Shaping a minibinder against an ArsR/SmtB family transcription factor

The target is a Saccharibacter metalloregulator of the ArsR/SmtB family: MMAETKQELLCHKVPVTEEQCRSLADEMRVLAQPQRLMILLLLRQQRCMVADIERLTGITQPMLSQYLGQLRRAELVVSERVGRKIFYRLAQTITAQKAQDLLAILVPETSLDSASDEEKSASSEEWPSYGHGAMFAQLL

We start from this 68-residue minibinder: GDDDDDDEDFLEELYYQAFDFVKGAKKQIKSGDYDKEEAYEILEELFEDFFEDPKPKKLLKKFMKLLS

Structure prediction before any mutation:
């Protein structure tokens, strides 16, 4: 019995199970929320104390702690004690790596905070300067 | 001392984080904008990595009473 058409052949089976799709949808649902995205993109750059996350994102309590908890339960972030301080950072799990890979596609990293400095050093001033003012607006 | 001072400062940091959360959560629970059970979950999660020391656990219990 040969396939009647190419469409029939392509519809013989879905290459994944419903459980796999449910798991994927759950992972994507964690990312489908603006404030959680802001936190993840901030932490992509650097680990932060809660006060810094609040200041830099504008997310206030109680929702900030709720979003961090949701991200922790999803294994995307962890809290850690460093001496007398508590920091949040990206987790080093497979789930977190997948999320960061997706975010890298959707929100490509810019070099605005790289220590390499688009400003380059003063020692070799190319006039084109810094790639551009919009990304270097701090000084200007 | 040394380690004791760090532990005291750490507890203070944990206290302020929990206090800030509870203050906001109580207001929103009262207005119906936040689920009390979720607030208990979040509060417990703030402390759970530190339960090896009894002081964080005792502090958690105080904040749980404030939410109730």
């Amino acid at each position: 019995m040969m396939a009647e058409t190419k469409q029939e052949l392509l519809c013989h089976k879905v290459p994944v199970t419903e459980e796999q799709c449910r798991s994927l949808a759950d992972e994507m649902r964690v990312l489908a929320q603006p404030q959680r995205l802001m936190i993840l993109l901030l932490l992509r750059q650097q680990r932060c104390m809660v006060a810094d996350i609040e200041r830099l994102t504008g997310i206030t309590q109680p929702m900030l702690s709720q979003y961090l908890g949701q991200l922790r339960r999803a294994e995307l972030v962890v809290s850690e004690r460093v001496g007398r301080k508590i920091f949040y950072r990206l987790a080093q799990t497979i789930t977190a790596q997948k999320a960061q890979d997706l975010l890298a596609i959707l929100v490509p990293e810019t070099s605005l905070d790289s220590a390499s400095d688009e400003e380059k050093s003063a020692s070799s001033e190319e006039w084109p300067s810094y790639g551009h003012g919009a990304m270097f607006a701090q000084l200007l | 001392g040394d380690d004791d001072d760090d532990d005291e400062d750490f507890l203070e940091e944990l206290y302020y984080q929990a206090f800030d959360f509870v203050k906001g959560a109580k207001k929103q629970i009262k207005s119906g904008d936040y689920d009390k059970e979720e607030a208990y979950e979040i509060l417990e999660e703030l402390f759970e990595d530190f339960f090896e020391d009894p002081k964080p656990k005792k502090l958690l219990k105080k904040f749980m009473k404030l939410l109730s």

The site on the target has a helical part, including P62, S65, Q66, R72 and R73, and a region of strands and loop carrying R81, R84, I86 and Y88. The binder meets it with two helices and nearby loops, setting acidic side chains against the arginines and phenylalanines against P62 and I86. Every structure and every effect on binding here is computed, and none is measured.

We begin with G24->A, in the binder's first helix, where the glycine only grazes target Q61 and P62. The modelled interface improves. Alanine rests against both residues, and binder Y34 also reaches P62. The added methyl probably fills a small gap, and alanine generally suits a helix better than glycine. This mutant becomes the running best.

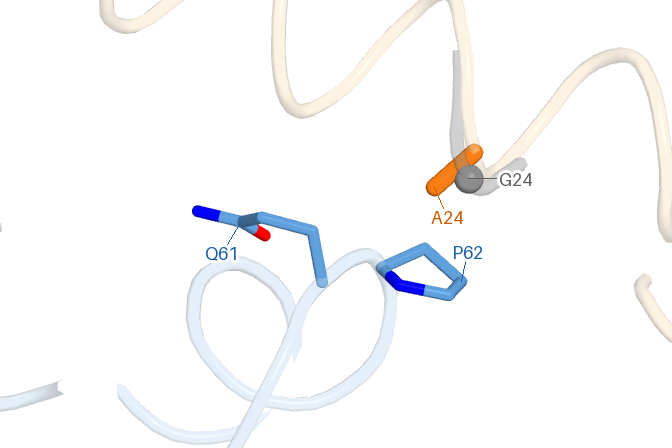
G24->A beside target Q61 and P62, with the old side chain in gray, the new one in orange and target residues in blue. Each close-up shows one of several predicted models, with close polar atoms joined by dashes; the text goes by what most predictions agree on, which may be fewer bonds.

A24->F replaces that same alanine, seated on target Q61 and P62, with an aromatic residue. By the model, this mutant is far less likely to bind. It cannot be placed reliably on the target, which suggests that the space takes a methyl but not a ring. We keep alanine.

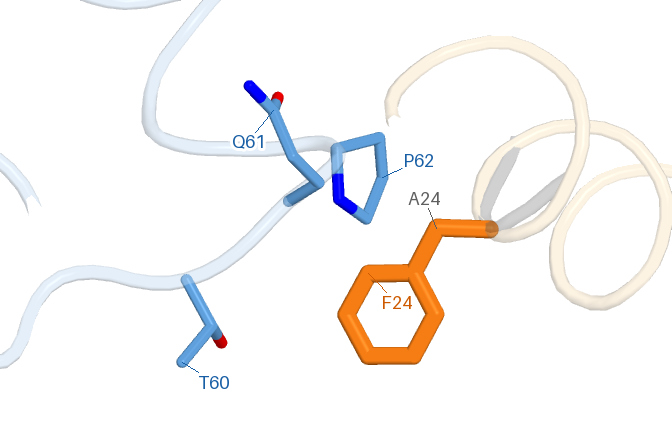
A24->F laid onto the earlier pose, near target T60, Q61 and P62.

In A25->K + E38->K, the alanine lies at the edge of target P62, while the second-helix glutamate touches Q66 and forms a salt bridge with R73. The pair badly underperforms in silico, and no dependable complex emerges. Added positive charge near an arginine-rich surface is a plausible cause, though we cannot separate the two lysines.

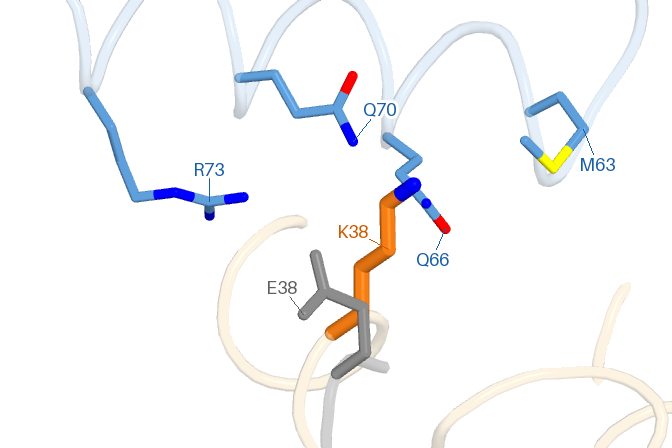
E38K, the E38->K mutation, overlaid on the earlier pose with target M63, Q66, Q70 and R73.

D20->N removes the charge from a first-helix residue that just brushes target Q61. The mutation is predicted to be harmless, with no gain either. Asparagine makes the same glancing contact, so this charge seems to matter little. The running best keeps D20.

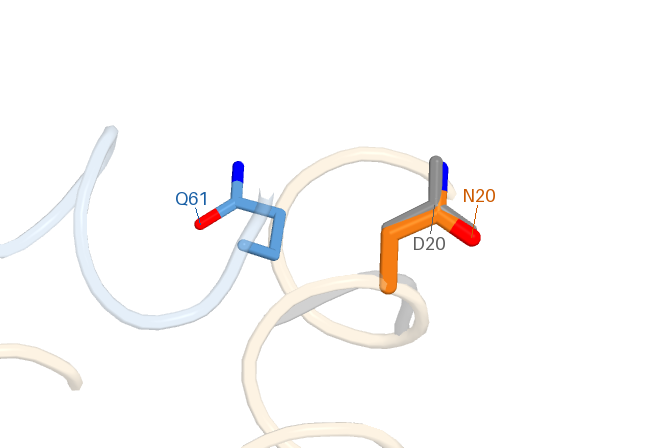
D20->N next to target Q61.

Now consider F10->L + E13->Q + E48->D. In the binder's first helix, F10 lies against target R81, R84 and I86, and E13 against I86; in the second, E48 pairs with target R72. The modelled interface deteriorates. All three replacements keep those partners, and Q13 adds contact with target K85 and a hydrogen bond to the I86 backbone. Binder D7, however, loses its salt bridge to R81. That loss or leucine's smaller surface may contribute, but the contacts give no clear explanation.

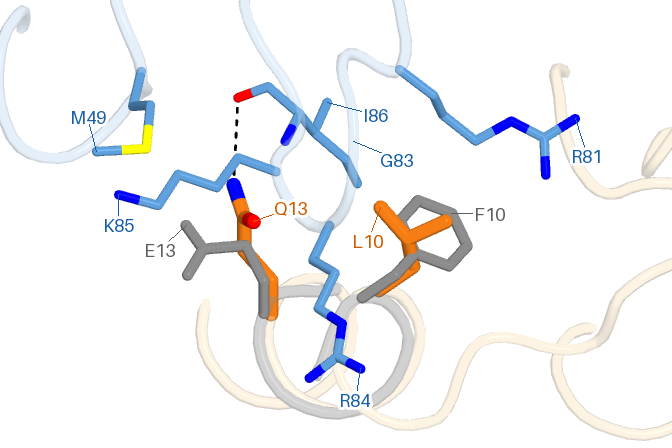
F10->L and E13->Q among target R81, R84, K85 and I86.

F21->M + E41->Y + E45->M changes a first-helix ring resting on target P62 and S65, along with two second-helix glutamates paired with R73. Binder E45 also has a backbone hydrogen bond to target R72. The combination is predicted to be very harmful. M21 keeps the ring's partners and adds Q61, Y41 hydrogen-bonds to R73, and M45 lies on G69 and R73. Both salt bridges are gone, as is the hydrogen bond from binder Q17 to target Y88. Neutral contact is probably a poor substitute for charge at this arginine.

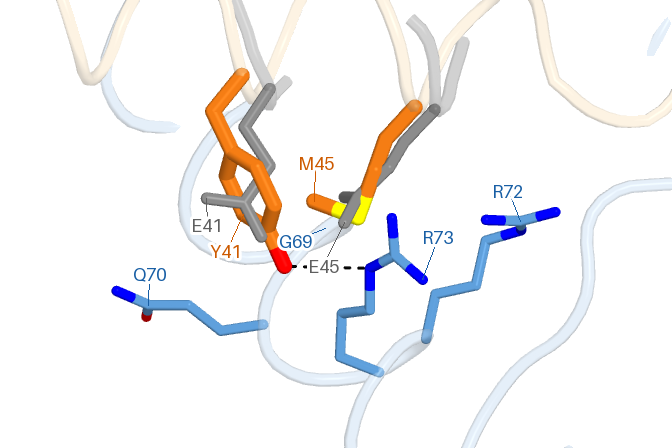
E45->M and E41->Y facing target G69, Q70, R72 and R73.

With E13->W + F21->V + E48->S, we alter residues that meet target I86, the P62 and S65 patch, and R72, respectively. This mutant falls far below the running best in silico, and the model finds no convincing placement for it. Extra bulk at 13, a lost ring at 21 and a lost acid at 48 could each contribute.

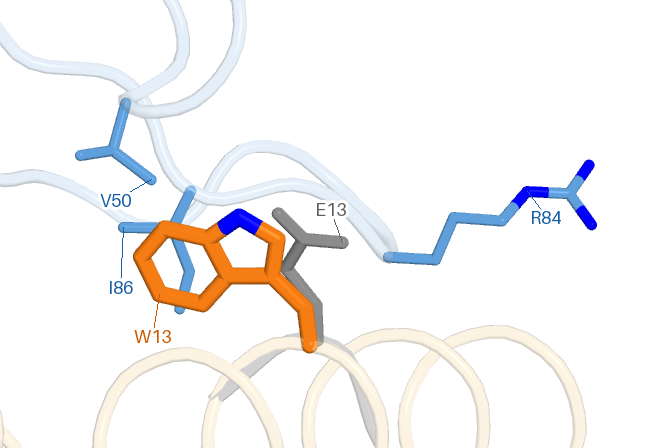
E13->W superimposed on the earlier pose, with target V50, R84 and I86.

Next comes E45->K + F50->Q. Binder E45 engages target R72 and R73, and F50, in the loop after the second helix, leans on R81 and I86. Binding becomes much less likely, by the model, and the arrangement of the complex is uncertain. Lysine would face arginines of like charge, while glutamine would give up hydrophobic contact with I86; either might be enough.

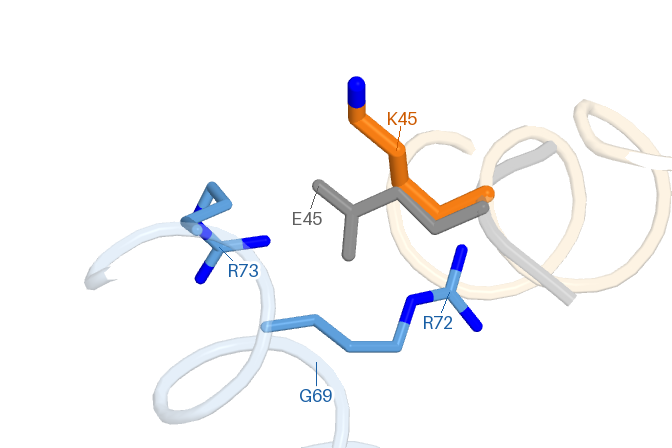
E45->K beside target G69, R72 and R73.

D9->E + I42->T lengthens a first-helix acid paired with target R84 and shrinks a second-helix residue lying on S65 and Q66. The modelled interface improves greatly. Both new residues keep the old partners, and the gains appear elsewhere: binder E45 adds contact with target G69 and a salt bridge to R72, and binder D49 hydrogen-bonds to the S79 backbone. Perhaps the smaller, more polar threonine lets the helix settle against a polar patch, although glutamate's longer reach may also help. Both mutations join A24 in the running best.

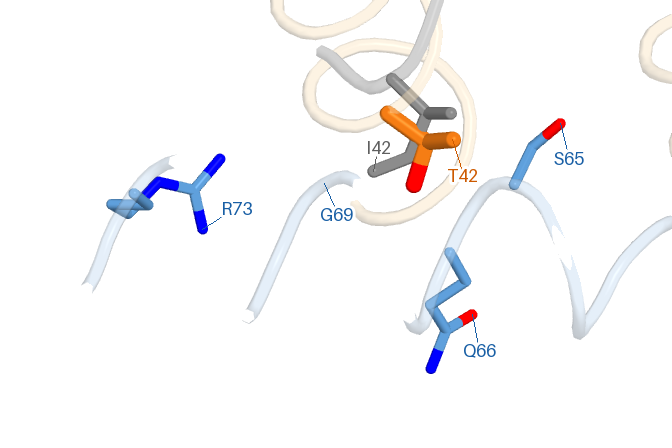
I42->T with target S65, Q66, G69 and R73.

In D20->P + E38->L, the aspartate skims target Q61, and the glutamate now touches only Q66. This mutant underperforms in silico. The replacements keep those contacts and binder L46 gains one with target S65, but binder Q17 loses its hydrogen bond to Y88, and binder Y34 and E41 lose packing against M63 and R73, respectively. Proline within a helix is the natural suspect, since it interrupts backbone hydrogen bonding.

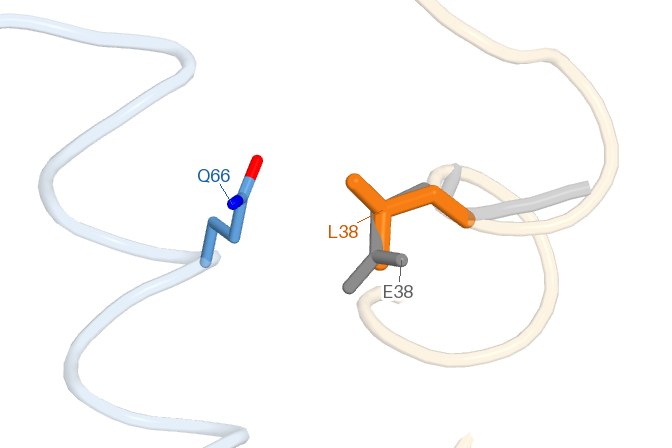
E38->L at target Q66, with the old binder laid onto the new pose.

Take D20->K + F21->W + L46->H. Binder F21 sits on target P62 and S65, whereas D20 has only light contact with Q61, and second-helix L46 with S65 and Y88. The set is predicted to be severely harmful. There is no trustworthy complex to inspect, but tryptophan may be too large for the patch, and the other mutations add positive charge and replace a hydrophobic side chain that may support the fold.

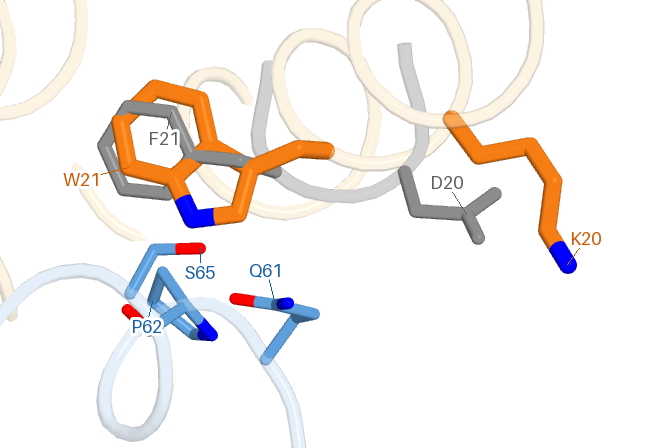
F21->W and D20->K placed on the earlier pose, near target Q61, P62 and S65.

E13->H + A24->V changes the first helix where it meets target I86 and, farther along, Q61 and P62. The model makes this mutant less likely to bind. H13 leaves I86 for target W127, and binder Y16 hydrogen-bonds to the backbone of target H132. V24 keeps alanine's partners, but its branched side chain may fit less comfortably. Either that or the departure from I86 could account for the result.

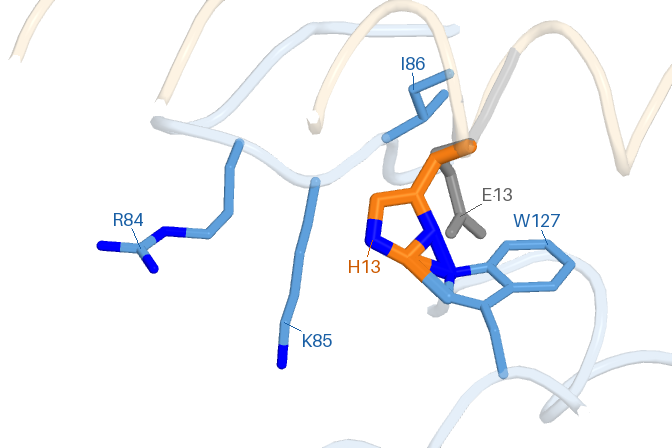
E13->H with target R84, K85, I86 and W127, the old binder overlaid on the new pose.

We turn to D6->E + Q17->Y + F21->Y, all in the first helix. D6 has a backbone hydrogen bond to target R81, Q17 touches V50 and hydrogen-bonds to Y88, and F21 covers P62 and S65. The modelled interface is about as good as before. E6 adds contact with target G83 and R84, Y17 adds packing against Y88 and a hydrogen bond to S65, and Y21 reaches Q61. Binder E13 also pairs with target K85. Extra contacts evidently need not improve a prediction, and the running best stands.

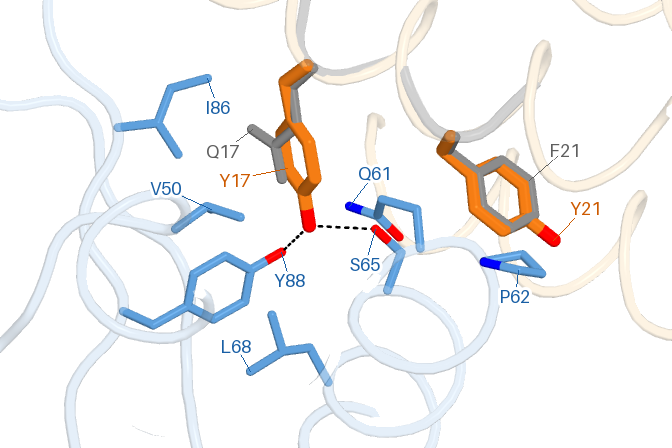
Q17->Y and F21->Y near target V50, Q61, P62, S65 and Y88, with the old binder set on the new pose.

In F10->L + Y34->L + E48->D, the phenylalanine lies on target R81, R84 and I86, and the glutamate pairs with R72. Y34, in the loop between the binder's contacting helices, covers target P62, M63 and Q66 and hydrogen-bonds to Q66. The modelled interface deteriorates sharply. The binder shifts: L34 retains only P62, D48 hardly reaches R72, and binder E13 and L14 leave I86, although L10 keeps its partners and some new contacts form. The other two mutations appeared earlier in a milder setback, which points toward the lost tyrosine, but the backgrounds differ.

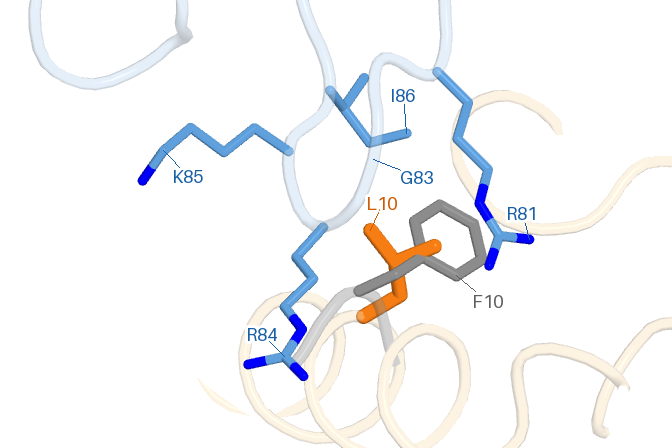
F10->L against target R81, R84, K85 and I86.

D6->E + E38->V + E45->D involves the binder's backbone link to target R81, its contact with Q66, and the acid paired with R72 and R73. This mutant outperforms the running best in silico. E6 keeps its hydrogen bond and reaches target G83 and R84, while V38 stays on Q66. D45 holds both arginines and adds a backbone hydrogen bond to R72. The shorter acid may fit more snugly, though no mutation is tested alone here. We carry all three forward.

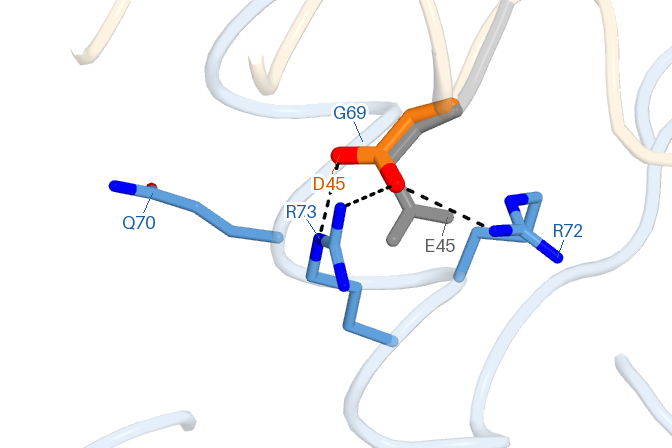
E45->D facing target G69, Q70, R72 and R73.

Q17->H replaces the glutamine that touches target V50 and hydrogen-bonds to Y88. By the model, binding is about equally likely. Histidine rests on both residues and hydrogen-bonds to target S65 instead, apparently an even trade. We keep Q17.

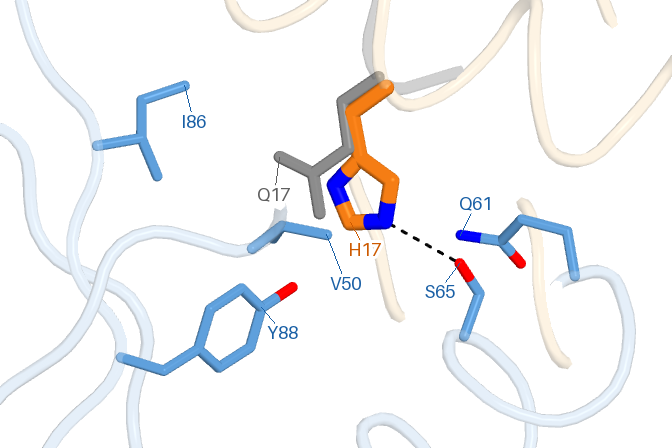
Q17->H among target V50, S65 and Y88.

E9->W + F10->K + F21->Y changes the acid paired with target R84, the ring on R81, R84 and I86, and the ring on P62 and S65. Together they are predicted to be strongly harmful. W9 touches R84 without a salt bridge, K10 retains only R81, and Y21 adds Q61. Binder E6 also loses G83 and R84, and D7 its salt bridge to R81. Since Y21 was tolerated in another combination, the likelier cause is losing an acid and a ring while placing lysine among arginines.

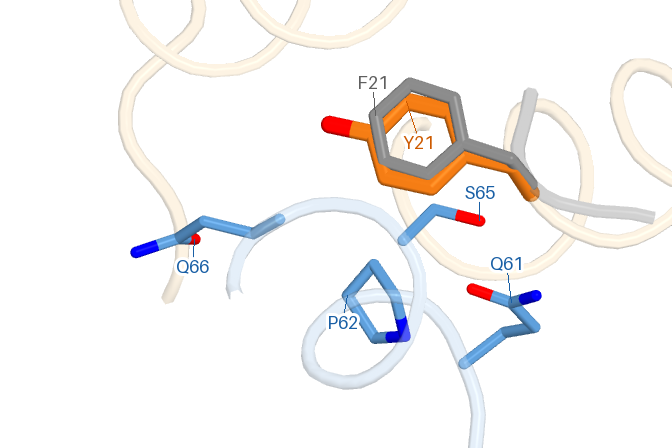
F21->Y beside target Q61, P62, S65 and Q66.

The best design overall carries D6->E + D9->E + G24->A + E38->V + I42->T + E45->D, and it far outperforms the starting design in silico, with a confidently predicted interface.

Its sequence is: GDDDDEDEEFLEELYYQAFDFVKAAKKQIKSGDYDKEVAYETLEDLFEDFFEDPKPKKLLKKFMKLLS

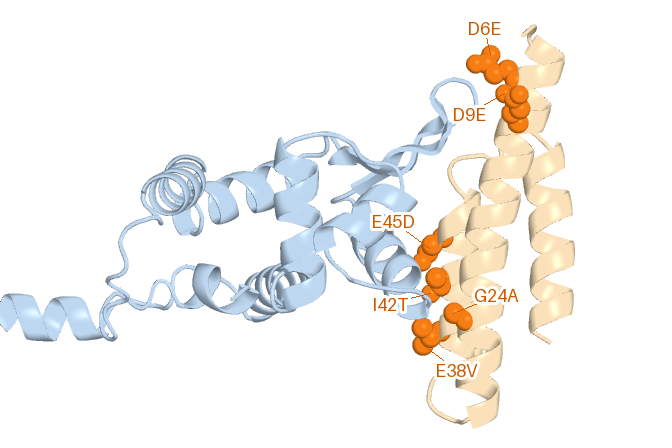
The whole final complex, with the target in pale blue, the binder in pale orange and side chains that differ from the start as orange spheres.

So what does this target want? The predictions favor acids facing its arginines: binder D7 at R81, E9 at R84, E41 and D45 at R73, and D45, E48 and D49 at R72. They also favor hydrophobic cover for target I86, supplied by binder F10, L14 and F50, and aromatic rings at binder 21 and 34 around target P62. Much of this evidence comes from combined mutations, so the pattern is firmer than any single assignment.

Close to the target's helices, the predictions favor small side chains. Alanine is the best residue tried at binder 24, and threonine at 42 and aspartate at 45 each belong to an improved mutant. There is more freedom at binder 17, which accepts histidine, and at 20, which accepts asparagine. What the predictions advise against is bulk at 24, proline within the first helix, replacing the interface rings with smaller side chains, and removing or reversing negative charge where it pairs with the target's arginines, particularly at binder 45.